Client: How can a small helical binder grip a site made mostly of loops, where exposed rings sit among charged side chains?

Consultant: On this bacterial cupin, that means covering Trp66, Tyr71, Pro72 and Phe73 while accommodating polar groups such as His124, Arg129, Arg144 and Glu146. Nothing here has been made or measured; all structures and binding effects are predictions.

Client: The target sequence is: MSLLFHENGSVHTHSDPQTYFFEDDGVIPNNTLPLLIYQDAFRQHGEEGASWLEKYFESNNWRNSWRSGVYPFQHYHSNVHEVLGCYQGTALLHMGGDRGEKIAVKAGDILIIPAGVGHKCLEHSADFRVVGAYPNGDNPDLMRGEADERPAADERIAGVHIPHKDPLTGEESGLKTLWTI

The starting minibinder, our first reference, is: YSSDQYAKNLYDVLMEILKKKNGAKYDEIKEFLNKSKETFSSLSEEEKKEVIEKFEKIFDELQKDPSLKVVIR

A model of the two together, with the target as the first chain:
């Protein structure tokens, strides 16, 4: 396990993320690719952290970024993978649909969410904020687990390419080794 | 999601939950949601944050109603 350090020590933590696998639960398709979570991945928090995340994700070709929270209702994106970087506050996220995992997230954490993987915010601190971004700057759809989304959503999910770079670790580790089909 | 897109999507979900609900309590909630939608884009970022927080609180309260939880996951 290696630590990633960049100018000014901005990235610090293990390059091996936690992995979570979620099966199709009949409502949320999920993905055979695992959710990846890097805990305490970077030092900058607050507005400086947001700016850092946007630039850093863009340097790995995760673009079309935004700053917001996470919806309180279950949703997934069928056409794109997503990275979220938490730059302030805390939240409890329900990942992978109703039978998935409830995961505590705090400033410094980064999540890489495969297309199809359900997510919603169950609770959050008043100041909870994330930066979101997408490979190649693609525009996400918004799926809510309605029956008429499938099987078209499943077909789109299967067609989403593996990104060329992990949004944190780049070309040689992270999702490049963990997202193998 | 931009603040505007976040608020719009949350509004749409809230109105879907309330679609067939009637009575003074629900009518007040619908009226608040509709008024907020009309003016949202003209609000300051701080005012937008406050409206979003209120939408989220409404969502939390509606989730506590057992008859509504079956529709929302």
């Amino acid at each position: 396990m290696s630590l990633l350090f960049h100018e000014n020590g901005s990235v610090h933590t293990h390059s091996d993320p936690q992995t979570y696998f979620f099966e199709d639960d009949g409502v949320i398709p999920n993905n055979t690719l695992p959710l990846l979570i890097y805990q305490d991945a970077f030092r900058q928090h607050g507005e400086e952290g947001a700016s850092w995340l946007e630039k850093y994700f863009e340097s790995n070709n995760w673009r079309n970024s935004w700053r917001s929270g996470v919806y309180p209702f279950q949703h997934y994106h069928s056409n794109v993978h997503e990275v979220l970087g938490c730059y302030q506050g805390t939240a409890l996220l329900h990942m992978g649909g109703d039978r998935g995992e409830k995961i505590a997230v705090k400033a410094g954490d980064i999540l890489i969410i495969p297309a199809g993987v359900g997510h919603k915010c169950l609770e959050h601190s008043a100041d909870f904020r994330v930066v979101g971004a997408y490979p190649n700057g693609d525009n996400p759809d918004l799926m809510r687990g309605e029956a008429d989304e499938r099987p078209a959503a499943d077909e789109r999910i299967a067609g989403v390419h593996i990104p060329h770079k992990d949004p944190l670790t780049g070309e040689e580790s992270g999702l490049k080794t963990l997202w193998t089909i | 999601y931009s603040s505007d897109q976040y608020a719009k999507n949350l509004y749409d979900v809230l109105m879907e939950i309330l679609k067939k609900k009637n009575g003074a309590k629900y009518d007040e909630i619908k009226e608040f949601l509709n008024k907020s939608k009309e003016t949202f884009s003209s609000l300051s970022e701080e005012e937008k944050k406050e409206v979003i927080e209120k939408f989220e609180k409404i969502f939390d309260e509606l989730q506590k109603d057992p008859s509504l939880k079956v529709v929302i996951r």

Binder Glu16 forms a salt bridge with target Arg144, near Glu146, and binder Phe59 rests on target Pro72 and Phe73. Does Glu16Gln with Phe59Glu cost us binding?

Consultant: Yes, a large loss is predicted, with no reliable placement of the binder. Losing the charge pair or putting a carboxylate against those rings could each be responsible.

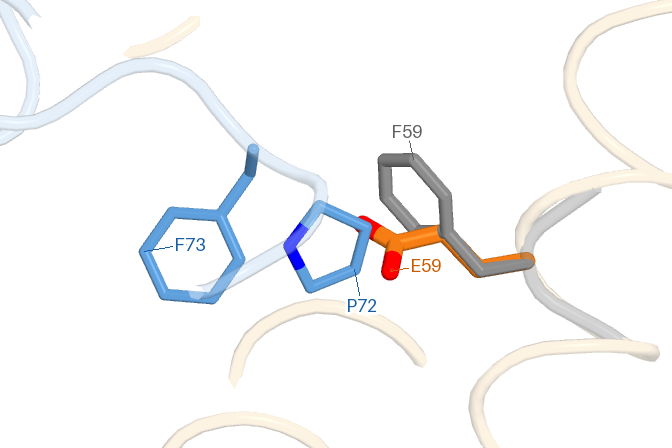
Phe59Glu beside target Pro72 and Phe73, with the old side chain gray, the new one orange and target residues blue. In every panel, a dashed line is a polar contact in that particular model; some don't hold up in repeat predictions, and the text doesn't count them.

Client: Binder Gln5 and Lys49 only graze target Tyr71 and Ala126, respectively. What would you expect from Gln5Met and Lys49Glu together with Phe59Lys?

Consultant: Probably much weaker binding, and the model finds no convincing arrangement. Lysine may cover the target's rings poorly, but three mutations share the blame.

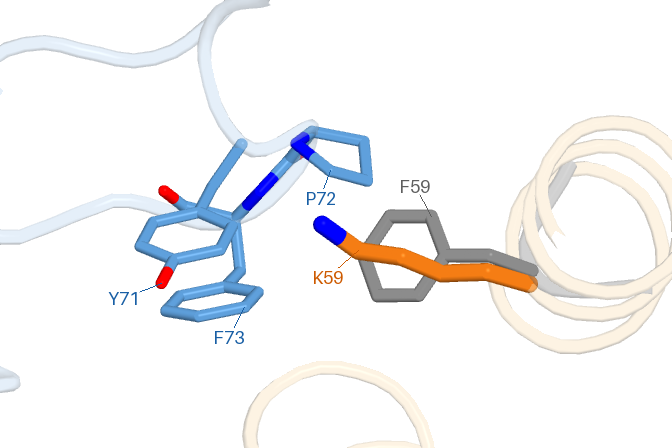
Phe59Lys near target Tyr71, Pro72 and Phe73.

Client: Binder Leu10 also lies against target Pro72 and Phe73. In the model, does Leu10Arg with Glu16Lys tighten or loosen the complex?

Consultant: It loosens it greatly, leaving the docking uncertain. Plausibly, arginine brings charge into a nonpolar contact while lysine repels target Arg144.

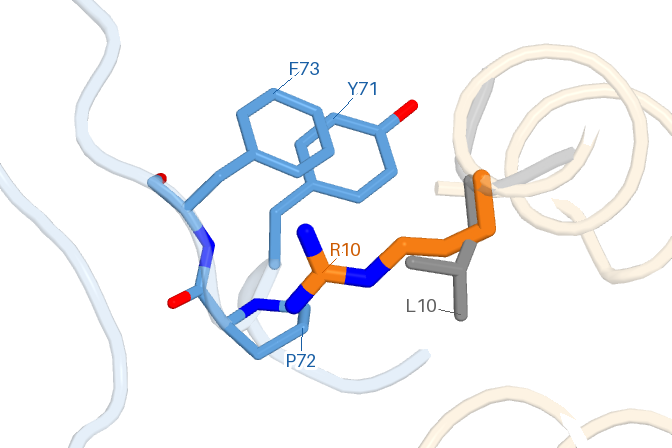
Leu10Arg near target Tyr71, Pro72 and Phe73.

Client: Binder Asn9 hydrogen-bonds to target Tyr71 and touches both it and Leu142. How would you classify binding with Asn9Ile?

Consultant: Predicted to be sharply decreased, with no dependable binding mode. Isoleucine cannot make that side-chain hydrogen bond, and its branched shape may fit badly.

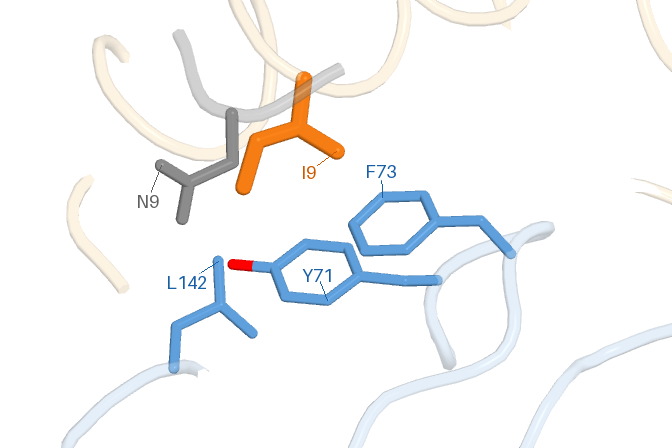
Asn9Ile among target Tyr71, Phe73 and Leu142.

Client: The binder's own Leu68 and Val70 sit in a loop without lasting target contact. Is there a cost to Leu68Phe and Val70Ile combined with Asn9Asp?

Consultant: Yes, predicted binding falls, and the placement is unclear. I suspect the aspartate, since it replaces the residue bonded to target Tyr71, but this candidate doesn't isolate it.

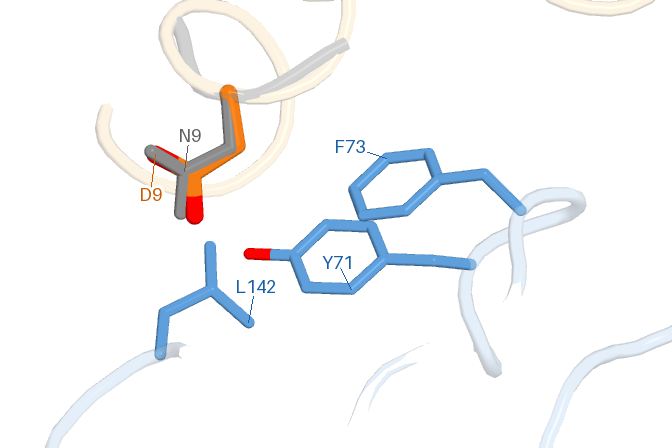
Asn9Asp near target Tyr71, Phe73 and Leu142.

Client: The binder's final residue, Arg73, brushes target Gln74 and Lys120. What should Arg73Tyr do?

Consultant: Probably nothing; predicted binding is about level, and we keep the reference. The tyrosine finds no steady partner, suggesting this end contributes little.

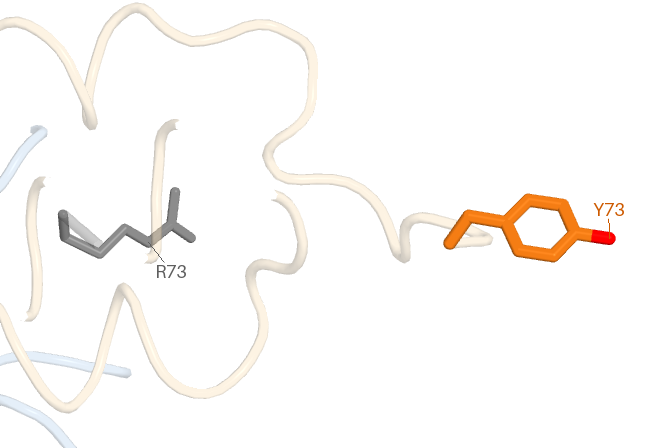
Arg73Tyr, with no target residue close enough to be drawn.

Client: Binder Tyr1 lies against target Tyr71 and His77, hydrogen-bonding to the latter, while binder Ser2 has no regular contact. Does Tyr1Phe with Ser2Pro tighten or loosen the modelled complex?

Consultant: It tightens it greatly, and this candidate becomes the reference. Phe1 gives up the His77 hydrogen bond but still touches both rings, reaches target Pro140 and Leu142, and makes a backbone hydrogen bond to target Ser68. Binder Pro2 settles on target Trp66. Extra nonpolar contact and a stiffer terminus may both help, though the credit can't be divided.

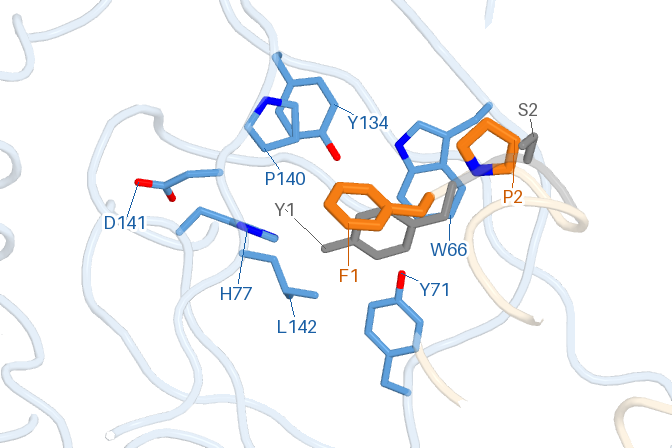
Tyr1Phe and Ser2Pro with target Trp66, Tyr71, His77, Pro140 and Leu142.

Client: How do you classify Pro2Asn, Leu10Asp and Glu16Gln together? They replace residues meeting target Trp66, the Pro72 and Phe73 pair, and Arg144, respectively.

Consultant: Greatly decreased binding is predicted, without a trustworthy pose. Two nonpolar contacts and a salt bridge are altered at once, so any could explain it.

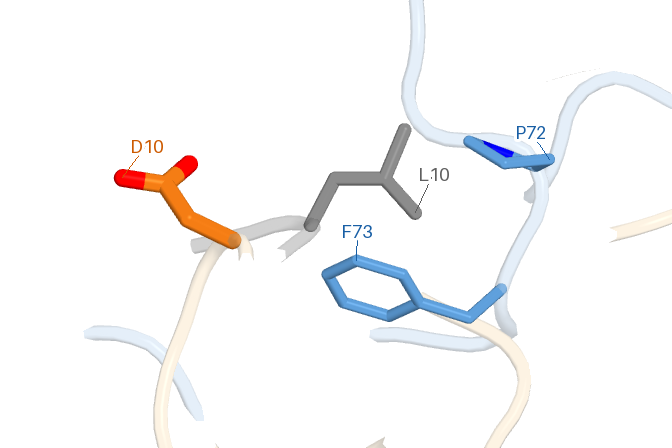
Leu10Asp beside target Pro72 and Phe73.

Client: Does Phe59Ile alone, at the contact with target Pro72 and Phe73, cost us anything?

Consultant: Yes, a great deal of predicted binding, and the binder has no clear position. Hydrophobicity alone seems insufficient; isoleucine lacks the reach and flat face of a ring.

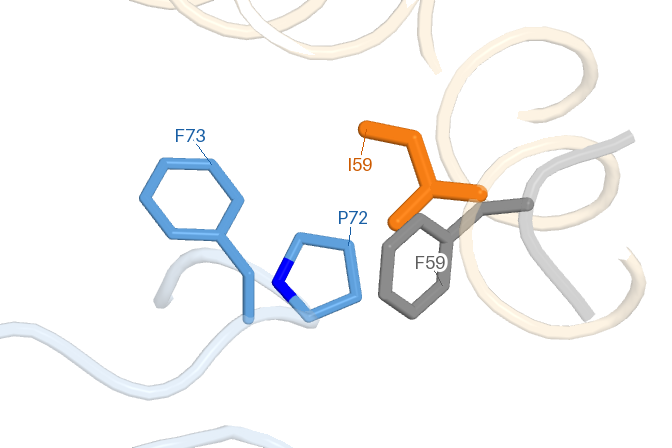
Phe59Ile beside target Pro72 and Phe73.

Client: What do you expect from Leu10Gln, where leucine covers the same target pair?

Consultant: Probably far weaker binding, with the docking unresolved. Glutamine is similar in size, so the likely trouble is burying a polar amide against nonpolar rings.

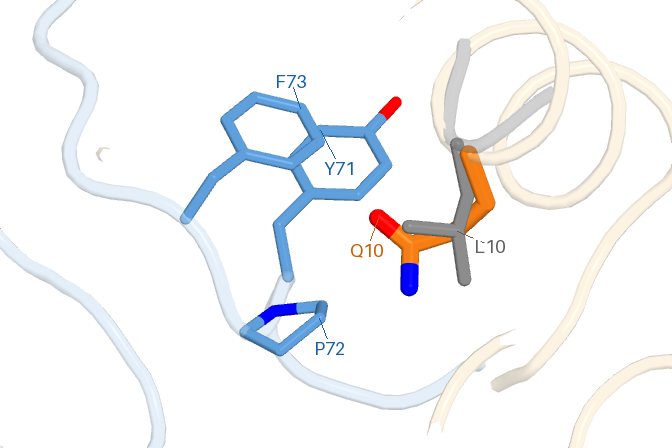
Leu10Gln near target Tyr71, Pro72 and Phe73.

Client: Binder Glu16 pairs with target Arg144 but also sits near the like-charged Glu146. Does Glu16Ala tighten or loosen things in the model?

Consultant: It loosens the complex greatly. Alanine keeps no stable target contact, and this single mutation suggests the salt bridge outweighs any repulsion from Glu146.

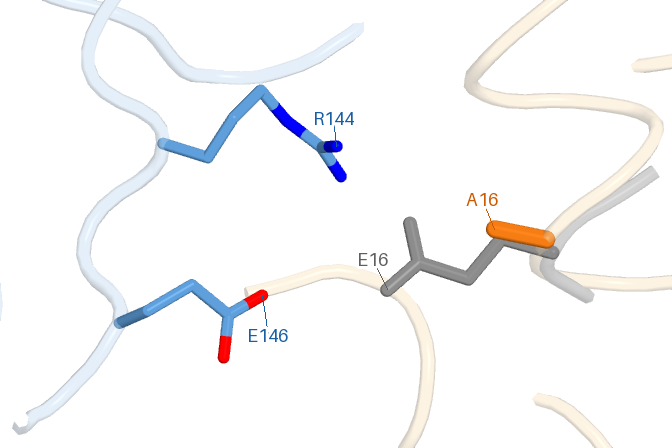
Glu16Ala facing target Arg144 and Glu146.

Client: Binder Phe1 touches target Tyr71, His77, Pro140 and Leu142, with its backbone bonded to Ser68. Classify Phe1Pro.

Consultant: Predicted binding is increased, making this the reference. Pro1 lies against target Trp66 and Tyr71 and retains the Ser68 bond. It meets fewer residues, so contacts alone don't explain the gain; consecutive prolines may hold the terminus in a suitable shape.

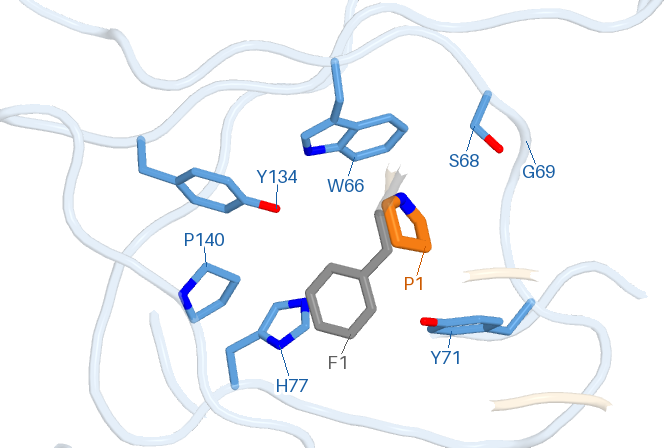
Phe1Pro with target Trp66, Ser68, Tyr71, His77 and Pro140.

Client: Do we pay for Leu10Val with Glu16Trp, replacing the leucine on target Pro72 and Phe73 and the partner of Arg144?

Consultant: Yes, heavily in the prediction, and the binder shifts. Val10 now meets target Tyr71, while Trp16 only skims Arg144 and Glu146. Valine may be too short, and tryptophan offers no negative charge.

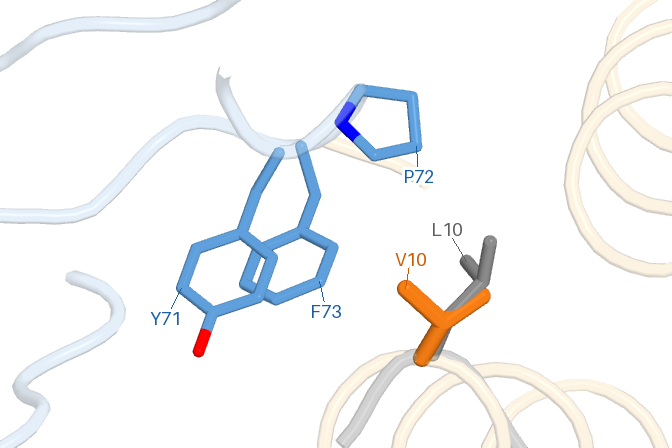
Leu10Val near target Tyr71, Pro72 and Phe73.

Client: What would Pro1Lys, Glu16Met and Phe59Gln do together? The existing residues meet target Trp66, Ser68 and Tyr71 at the terminus, then Arg144, then Pro72 and Phe73.

Consultant: Probably weaken binding severely; no credible complex emerges. Removing two rings and the salt bridge likely disturbs several anchors at once.

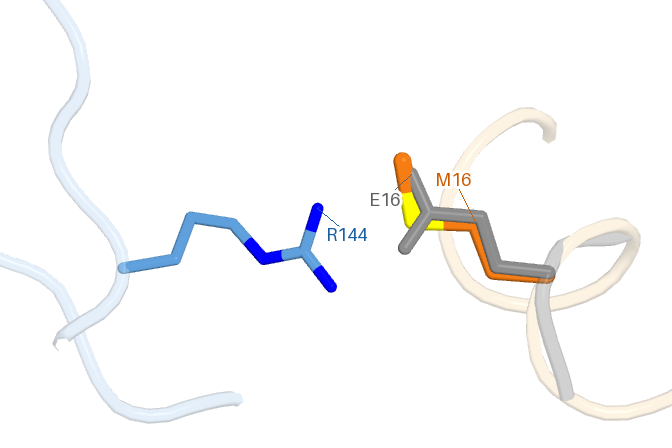
Glu16Met facing target Arg144.

Client: Does Asn9Asp by itself, at the contact with target Tyr71 and Leu142, tighten or loosen the computed complex?

Consultant: It loosens it greatly. The binder docks differently, with Asp9 touching target Pro72 and hydrogen-bonding to target His124. Aspartate has nearly asparagine's shape, so the original location seems to need a neutral amide, perhaps as a hydrogen-bond donor.

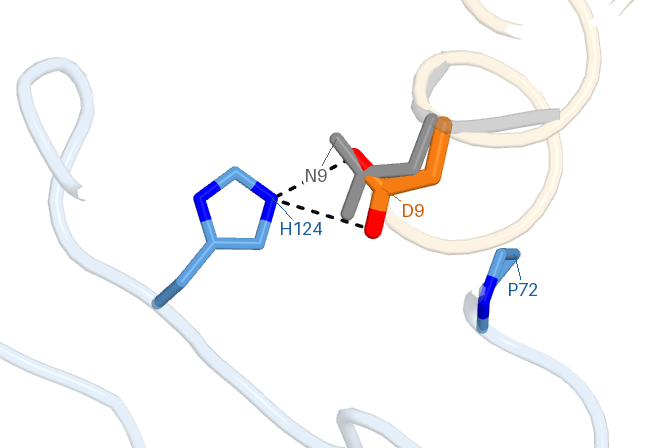
Asn9Asp with target Pro72 and His124.

Client: Binder Pro2 rests on target Trp66, while Gln5 grazes target Tyr71 and Asn9 bonds to it. Classify Pro2Leu, Gln5Met and Asn9Leu combined.

Consultant: Strongly decreased, by prediction, with no settled orientation. Losing the amide at position 9 fits the earlier results, although the other mutations may contribute.

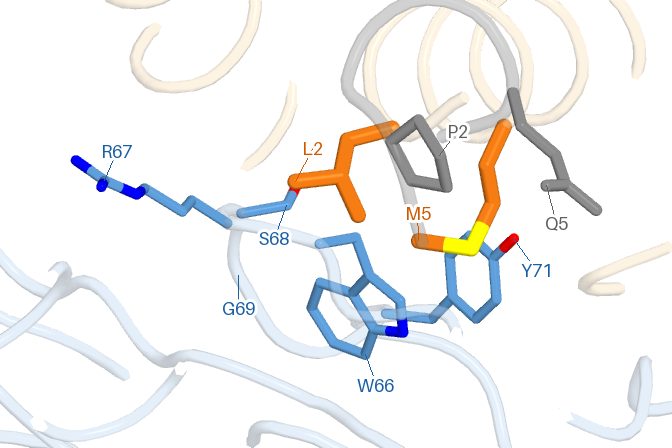
Pro2Leu and Gln5Met near target Trp66, Ser68 and Tyr71.

Client: Binder Ser3 lightly touches target Arg67, Ser68 and Arg129; binder Lys49 skims target Ala126, and binder Arg73 now skims target Arg144. Do Ser3Leu, Lys49Gln and Arg73Gln together cost us binding?

Consultant: No, predicted binding improves, and this becomes the reference. Leu3 rests against target Ser68, Gln49 meets target Arg129, and Gln73 has no persistent contact. Added contact and less positive charge near the target's arginines could both help, but no mutation is isolated.

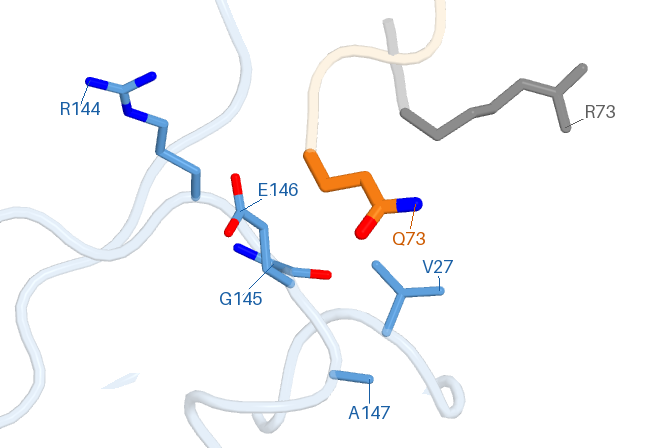
Arg73Gln near target Arg144 and Glu146.

Client: Binder Phe59 covers target Pro72 and Phe73, and binder Lys69 has no steady partner. What do you expect from Phe59His with Lys69Leu?

Consultant: Probably little change in binding, so the reference stays. His59 keeps the Pro72 contact but not the one with Phe73, and Leu69 remains unengaged. A flat ring may be what matters, since every candidate without one here fares far worse.

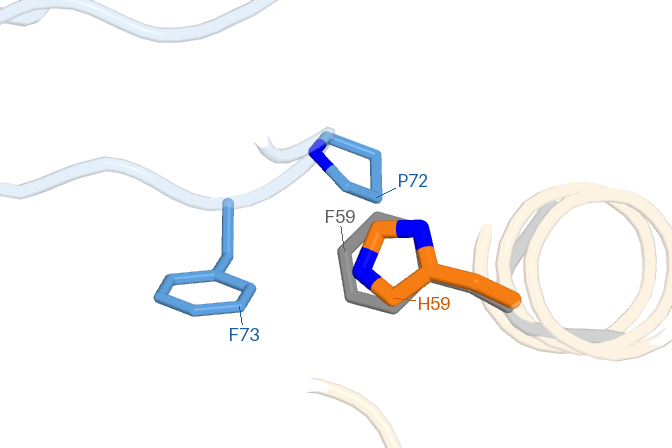
Phe59His beside target Pro72 and Phe73.

Client: Which design comes out best?

Consultant: The one carrying Tyr1Pro, Ser2Pro, Ser3Leu, Lys49Gln and Arg73Gln. It is predicted to bind far better than the start, with a confidently modelled interface.

Its sequence is: PPLDQYAKNLYDVLMEILKKKNGAKYDEIKEFLNKSKETFSSLSEEEKQEVIEKFEKIFDELQKDPSLKVVIQ

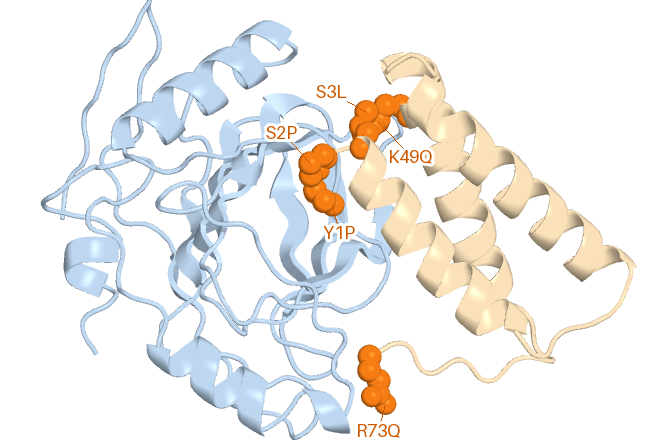
The final complex, with the target pale blue, the binder pale orange and side chains differing from the start as orange spheres.

Client: So what does this target want from a binder?

Consultant: The predictions favor nonpolar cover for target Pro72 and Phe73: leucine at binder position 10 and a flat ring, phenylalanine or possibly histidine, at 59. They favor Asn9's neutral amide against target Tyr71 and Glu16's negative charge opposite target Arg144. At the terminus, they favor two prolines against target Trp66, with a backbone bond to Ser68. Leu3 and Gln49 are favored only as part of a group.

Binder Tyr6 bonds to the backbone of target Val70, Val13 touches target Phe73, and Glu56 bonds to target His124, but none is varied, so their importance is unknown.

The predictions argue against polar or charged residues at 10, side chains without a ring at 59, aliphatic or acidic replacements at 9, and giving up the carboxylate at 16.